Target, ASCH domain-containing protein from the Patescibacteria group: MGKNTTLKFRAVNRDIFEAIKNGSKKIETRAATKKFKNIRAGDRIVLVCGKQRFENVVKAVRHFKTIKAMLKKYKIRQVNPWVSTEQELRQVYWNFPNYKEKIKKYGIIAFELK

Starting minibinder: MSKEKEERLARRVISLINKNIKSAANIVEENKGASKKEILYKQYLITKYYFGRIVSVTKELSS

Co-folded model of the target and the binder:
């Protein structure tokens, strides 16, 4: 497909942007809402933080019903290098508005990068 | 490293601290029926997360 999708990062999240850039965060995730269902393997992702940008290619897209199911496939450090347990990751997600409800309703889409 | 870059890093740390505080407050609001031990443990988990992110920002000062 080769379509470009842009992921913008606020300055406070530059550490996350850099972790994707240096390869320590290999799995990007979103609640599986309609806007992410069209992203496919082979698509290009442009990551932007302030004036810096780089491209990455989606290697795979996987859908999971739960965080637990996702962590059977991926090591937690690949998903979030700052957490070490499922409980920690769940708490990070639950702090976003409505993410507990969105993940319960739609599941999680995981994008393998690089 | 320029003074402007150092100031941006310092503001990112402040922003992460503020996110931690907001998250800890939200945990109380979202868990009113939970035990005090459960609430404190969740607050510990999110604080550990934001502290780790702050440590990562400080590595940029060293480079």
């Amino acid at each position: 497909m080769g379509k470009n999708t842009t992921l913008k990062f606020r300055a406070v999240n530059r550490d996350i942007f850099e972790a994707i850039k240096n390869g320590s965060k290999k799995i990007e995730t979103r609640a599986a809402t309609k806007k992410f269902k069209n992203i496919r393997a082979g698509d290009r992702i442009v990551l932007v933080c302030g004036k810096q940008r780089f491209e990455n290619v989606v290697k795979a897209v996987r859908h999971f019903k739960t965080i637990k199911a996702m962590l059977k496939k991926y090591k937690i450090r690949q998903v979030n290098p700052w957490v070490s347990t499922e409980q920690e990751l769940r708490q990070v997600y639950w702090n976003f508005p409505n993410y507990k409800e969105k993940i319960k309703k739609y599941g999680i889409i995981a994008f393998e990068l690089k | 490293m320029s003074k402007e870059k150092e100031e941006r890093l310092a503001r990112r740390v402040i922003s992460l601290i503020n996110k931690n505080i907001k998250s800890a407050a939200n945990i109380v609001e979202e868990n009113k029926g939970a035990s005090k031990k459960e609430i404190l443990y969740k607050q510990y988990l999110i604080t550990k997360y934001y502290f780790g992110r702050i440590v990562s920002v400080t590595k940029e000062l060293s480079s």

All structures and binding effects described here were predicted by computation, and none was measured experimentally.

## Candidate 1: N26F

The swap N26F, in the binder's first helix, was predicted to strengthen binding. Asparagine had made no consistent contact, whereas phenylalanine rested against target N95, probably burying more surface. Binder I27 also reached N95, and binder S23 exchanged its hydrogen bond to N95 for one involving backbone. This candidate became the working design.

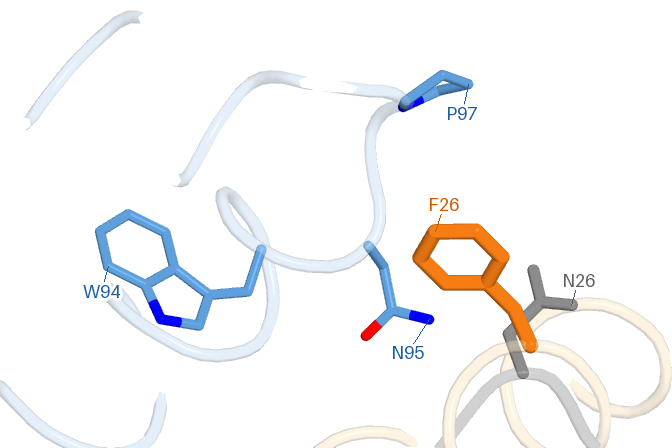
N26F beside target W94, N95 and P97, with the old side chain gray, the new one orange and target residues blue. These views use one predicted model apiece and draw its polar contacts as dashes; the text counts only contacts that most of the models share.

## Candidate 2: S23Q

S23Q, also in the first helix, ranked lower than the working design. Glutamine kept the backbone hydrogen bond to target N95 and added packing there, but binder K19 now lay close to target R10. Repulsion between these positive charges may have outweighed the added contact, and serine was retained.

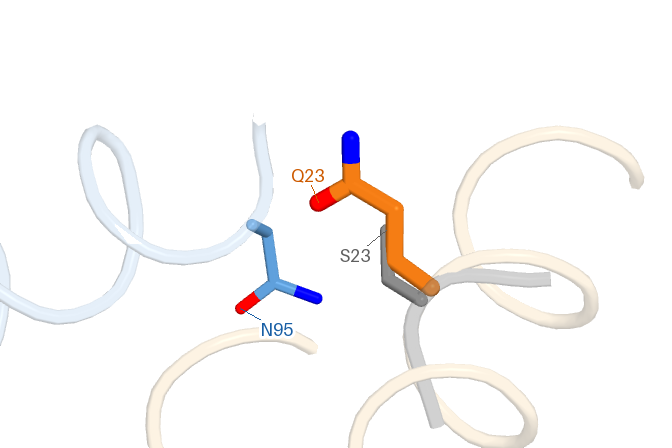
S23Q beside target N95.

## Candidate 3: K42T and R53Q

Together, the second-helix swaps K42T and R53Q were predicted to diminish binding sharply and were discarded. Binder K42 had touched target Q91. Binder R53 had formed a salt bridge with target D15, hydrogen-bonded to N13 and the V12 backbone, and lain against I16 and W82. The candidate could not be placed reliably on the target. Shorter, neutral glutamine probably could not sustain arginine's network, although neither swap was tested alone.

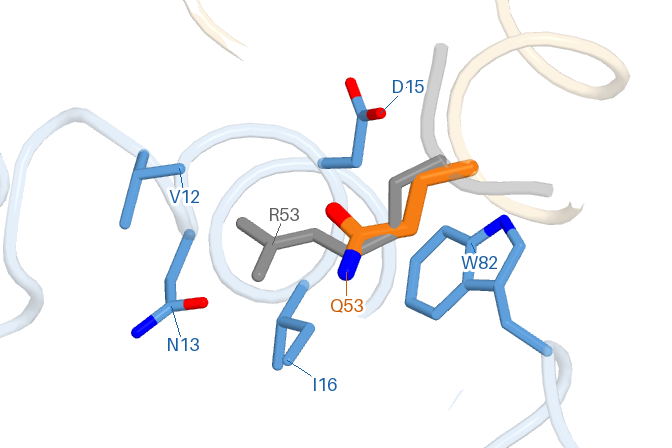
R53Q with target V12, N13, D15, I16 and W82.

## Candidate 4: R53P

R53P alone was computed to be highly unfavorable, and no dependable bound arrangement emerged. Proline offers none of arginine's charge, reach or hydrogen-bond donors, and it tends to disrupt helices. Lost contacts or a distorted second helix could each explain the result, and arginine stayed.

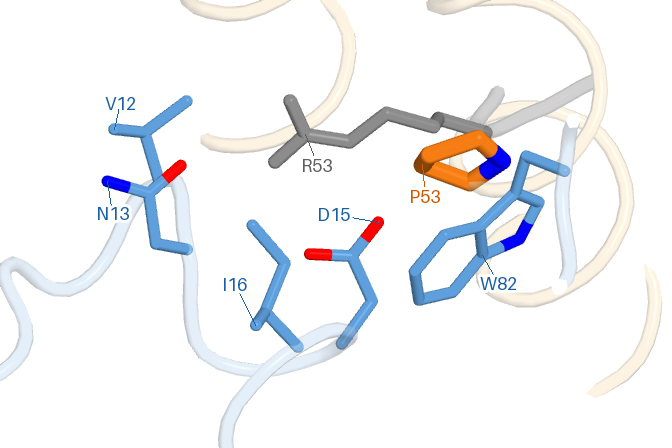
R53P laid onto the working design's pose, with target V12, N13, D15, I16 and W82.

## Candidate 5: Y49M and R53F

The candidate combining Y49M and R53F ranked far lower and was dropped. Binder Y49, one turn from R53, had nestled against target W82, V83 and V92. Methionine removed that aromatic ring, while phenylalanine at 53 offered bulk without arginine's polar interactions. The new binding geometry was uncertain, and the two effects could not be separated.

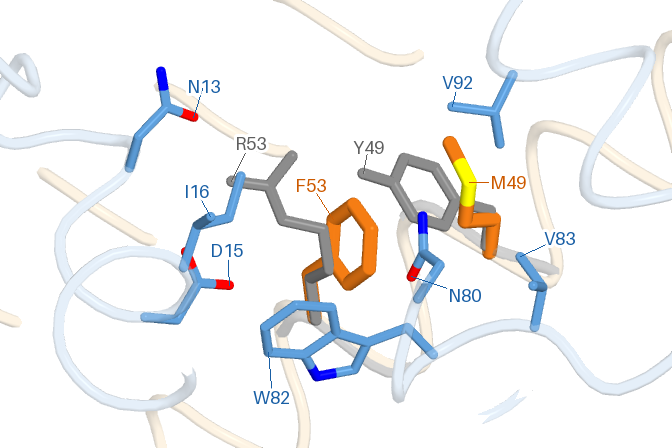
Y49M and R53F laid onto the working design's pose, near target residues including D15, W82, V83 and V92.

## Candidate 6: Y41W

Predicted binding was essentially unchanged by Y41W in the second helix. Both tyrosine and tryptophan hydrogen-bonded to target Q87, so the larger ring apparently added nothing useful. The working design kept tyrosine.

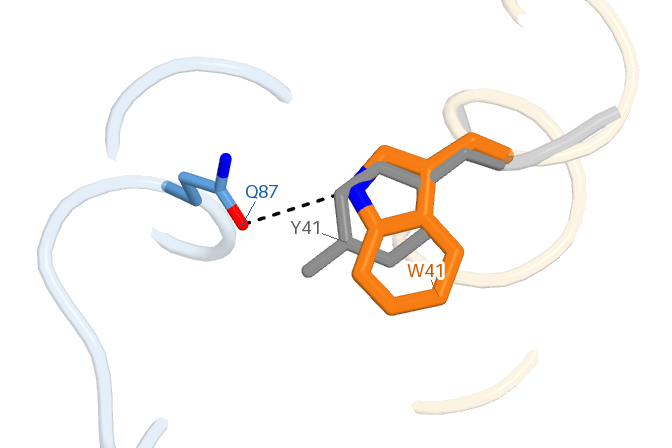
Y41W beside target Q87.

## Candidate 7: L45N

L45N, in the second helix, was expected to reduce affinity and was not adopted. Leucine had lain against target Q87 and Q91, whereas asparagine touched Q87 and E88. Binder Y41 also lost its hydrogen bond to Q87. The polar side chain may have covered this target helix less well in this design.

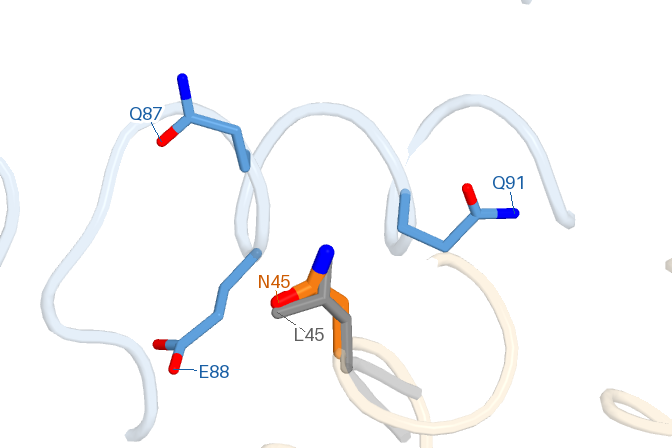
L45N with target Q87, E88 and Q91.

## Candidate 8: S23P and L45F

Pairing S23P with L45F was predicted to weaken binding greatly, and neither swap was kept. Binder S23 had made a backbone hydrogen bond to target N95, and binder L45 had contacted target Q87 and Q91, but their replacements could not be positioned reliably. Proline may have distorted the first helix, or phenylalanine may have crowded the interface.

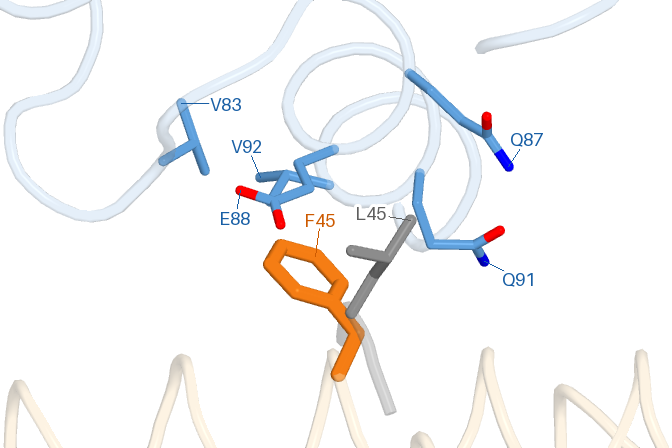
L45F with target V83, Q87, E88, Q91 and V92.

## Candidate 9: F26Y and K36P

With F26Y and K36P, the candidate ranked about level with the working design. Tyrosine met target N95 as phenylalanine had, suggesting that either ring suited the site. Binder position 36, in the second helix, made no lasting target contact as lysine or proline. Neither swap was carried forward.

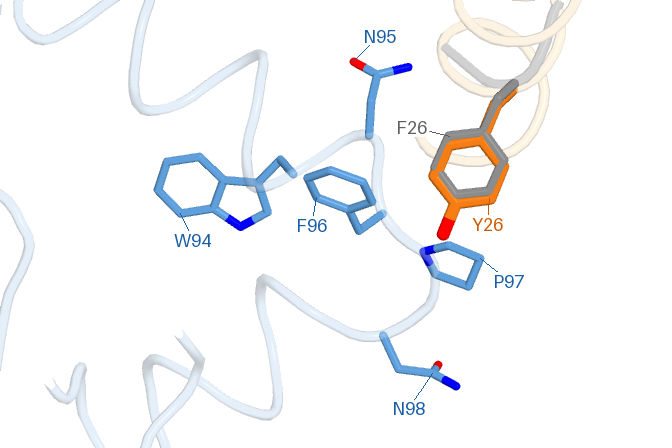
F26Y beside target W94, N95, F96, P97 and N98.

## Candidate 10: K19E and E60R

The charge reversals K19E and E60R, one in each helix, were predicted to boost binding. Binder E19 preserved lysine's contact with target V12 and added a salt bridge to target R10. Binder position 60, previously unengaged, now paired with target E18.

Elsewhere, binder R12 gained a salt bridge to target E18, and binder V57 met target D15. Binder S56 lost its hydrogen bond to target W82, however, and binder K22 approached the like-charged target R10. Better charge matching probably explained the net gain, although neither swap could be credited individually. Both entered the working design.

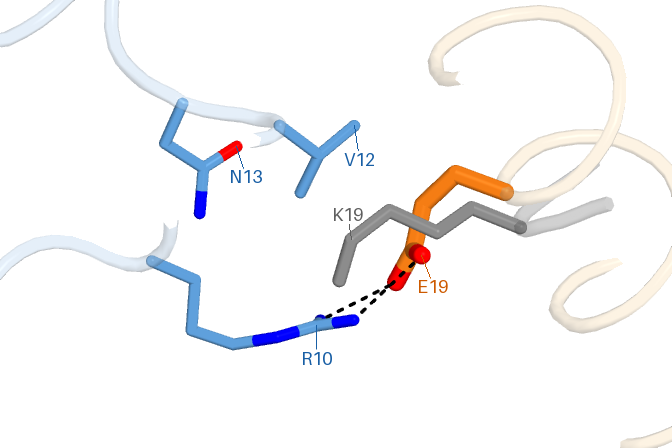
K19E with target R10, V12 and N13.

## Candidate 11: S15D

S15D, in the first helix, left expected affinity about the same and was not retained. Aspartate touched target V12 as serine had, and this nonpolar neighbor offered its charge no partner. Binder S56 regained its hydrogen bond to target W82, while binder V57 lost contact with target D15.

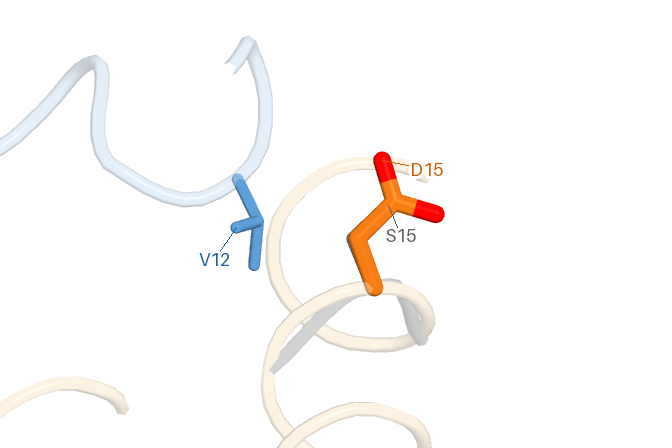
Binder swap S15D beside target V12.

## Candidate 12: L45N

In the updated working design, L45N was computed to be roughly neutral. Asparagine touched target E88 in place of Q87 and Q91, binder Y41 again lost its bond to Q87, and binder R12 neared the like-charged target R14. These contacts did not explain why the earlier penalty disappeared. Leucine remained.

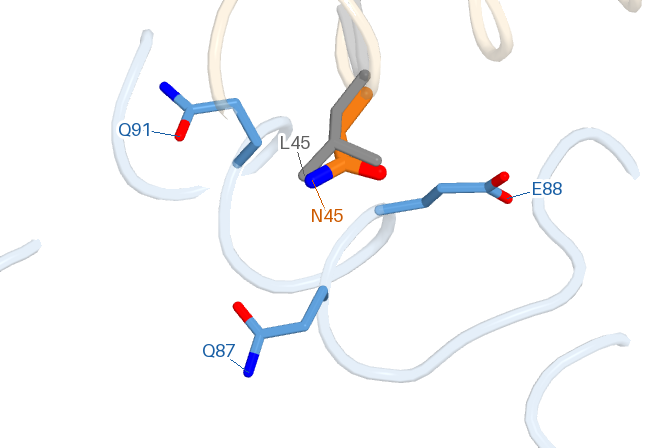
L45N near target Q87, E88 and Q91.

## Candidate 13: K36P

On its own, K36P made no appreciable difference to predicted binding and was left out. Neither residue engaged the target consistently, although the hydrogen bond from binder S56 to target W82 returned. Proline was perhaps tolerated because it lay near the start of the second helix.

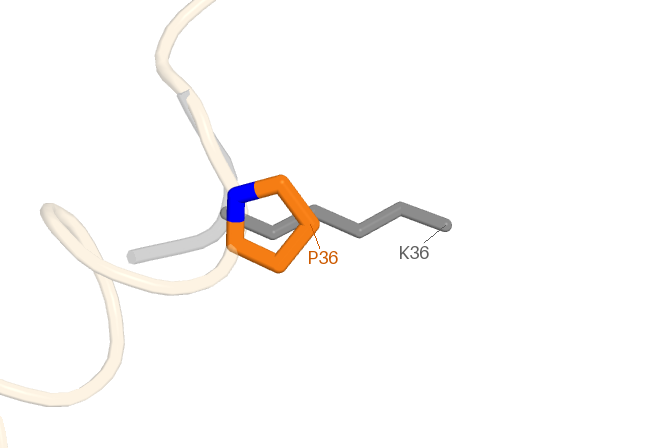
K36P, with no target residue close enough to be drawn.

## Candidate 14: R8E

The first-helix swap R8E was expected to enhance affinity and joined the working design. Neither side chain made a persistent target contact, and the contact between binder S15 and target V12 faded, so direct interactions did not explain the gain. Longer-range electrostatics or reduced repulsion within the positively charged helix may have contributed.

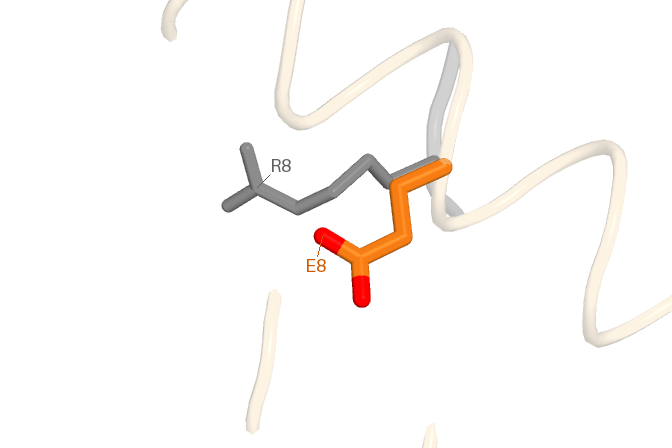
R8E, with no target residue near enough to be shown.

## Candidate 15: I27V

I27V ranked about the same as the working design, which kept isoleucine. The shorter valine only grazed target Q91 and N95, where isoleucine had fitted closely from the first helix. Binder L45 gained contact with Q91, possibly compensating.

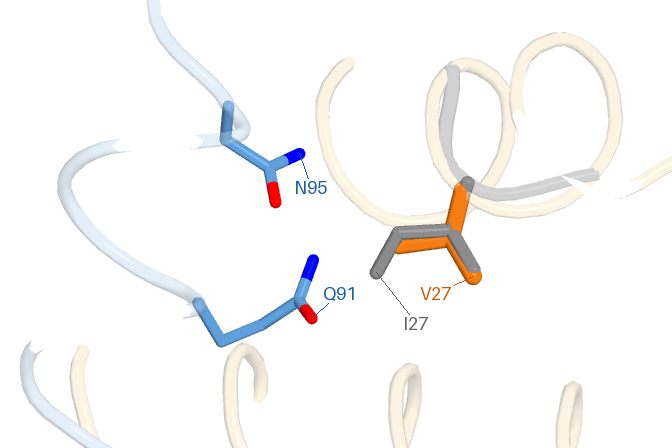
I27V with target Q91 and N95.

## Candidate 16: S15D

Repeated with R8E present, S15D again had little predicted effect on binding. Aspartate sat against target V12, which serine had only brushed, while binder R60 lost its salt bridge to target E18. These changes may have offset each other, and serine was kept.

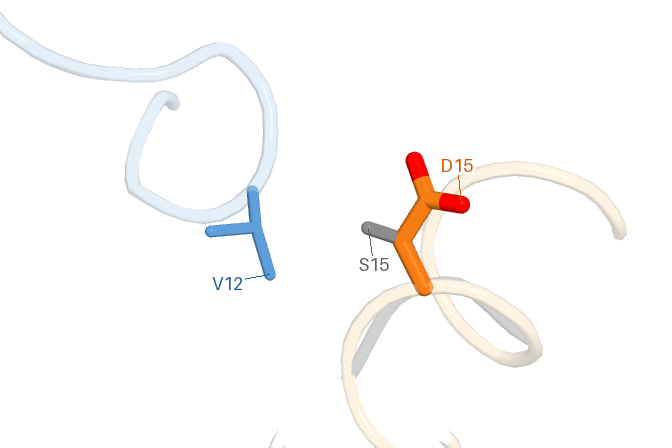
Binder swap S15D next to target V12.

## Final design and target preferences

The best design overall carried R8E, K19E, N26F and E60R and ranked far higher than the start, with a confidently predicted interface.

Final sequence: MSKEKEEELARRVISLINENIKSAAFIVEENKGASKKEILYKQYLITKYYFGRIVSVTKRLSS

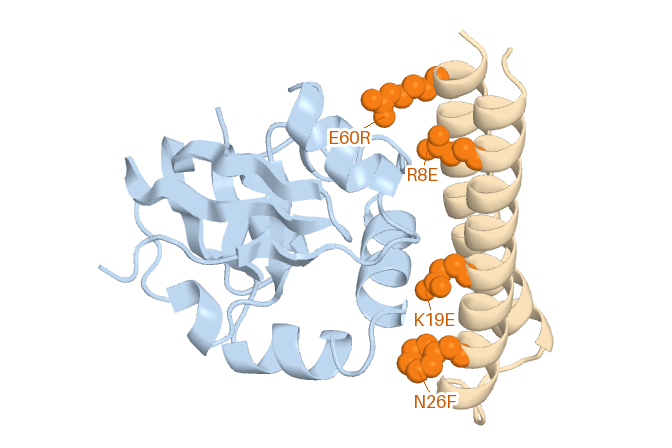
The final complex, with the target pale blue, the binder pale orange and side chains differing from the start as orange spheres.

The predictions favored arginine at binder position 53, where one side chain joined target D15, N13, V12, I16 and W82. Every candidate lacking it ranked far lower, although each also involved proline or a second swap. Nearby, binder Y49 and I46 supplied aromatic and aliphatic packing across target W82, V83, Q91 and V92, and binder K48 paired with target E88, but none was varied alone. Along the target's Q87 to N95 helix, the models favored an aromatic ring at binder position 26 and accepted isoleucine or valine at 27. Leucine was the safer choice at 45.

Around this core, the predictions favored complementary charges, with glutamate at binder position 19 facing target R10, together with arginine at 60 facing target E18. Glutamate at 8 was also computed to help, without direct contact. The rankings argued against replacing binder R53, placing glutamine at 23, or combining proline at 23 with phenylalanine at 45.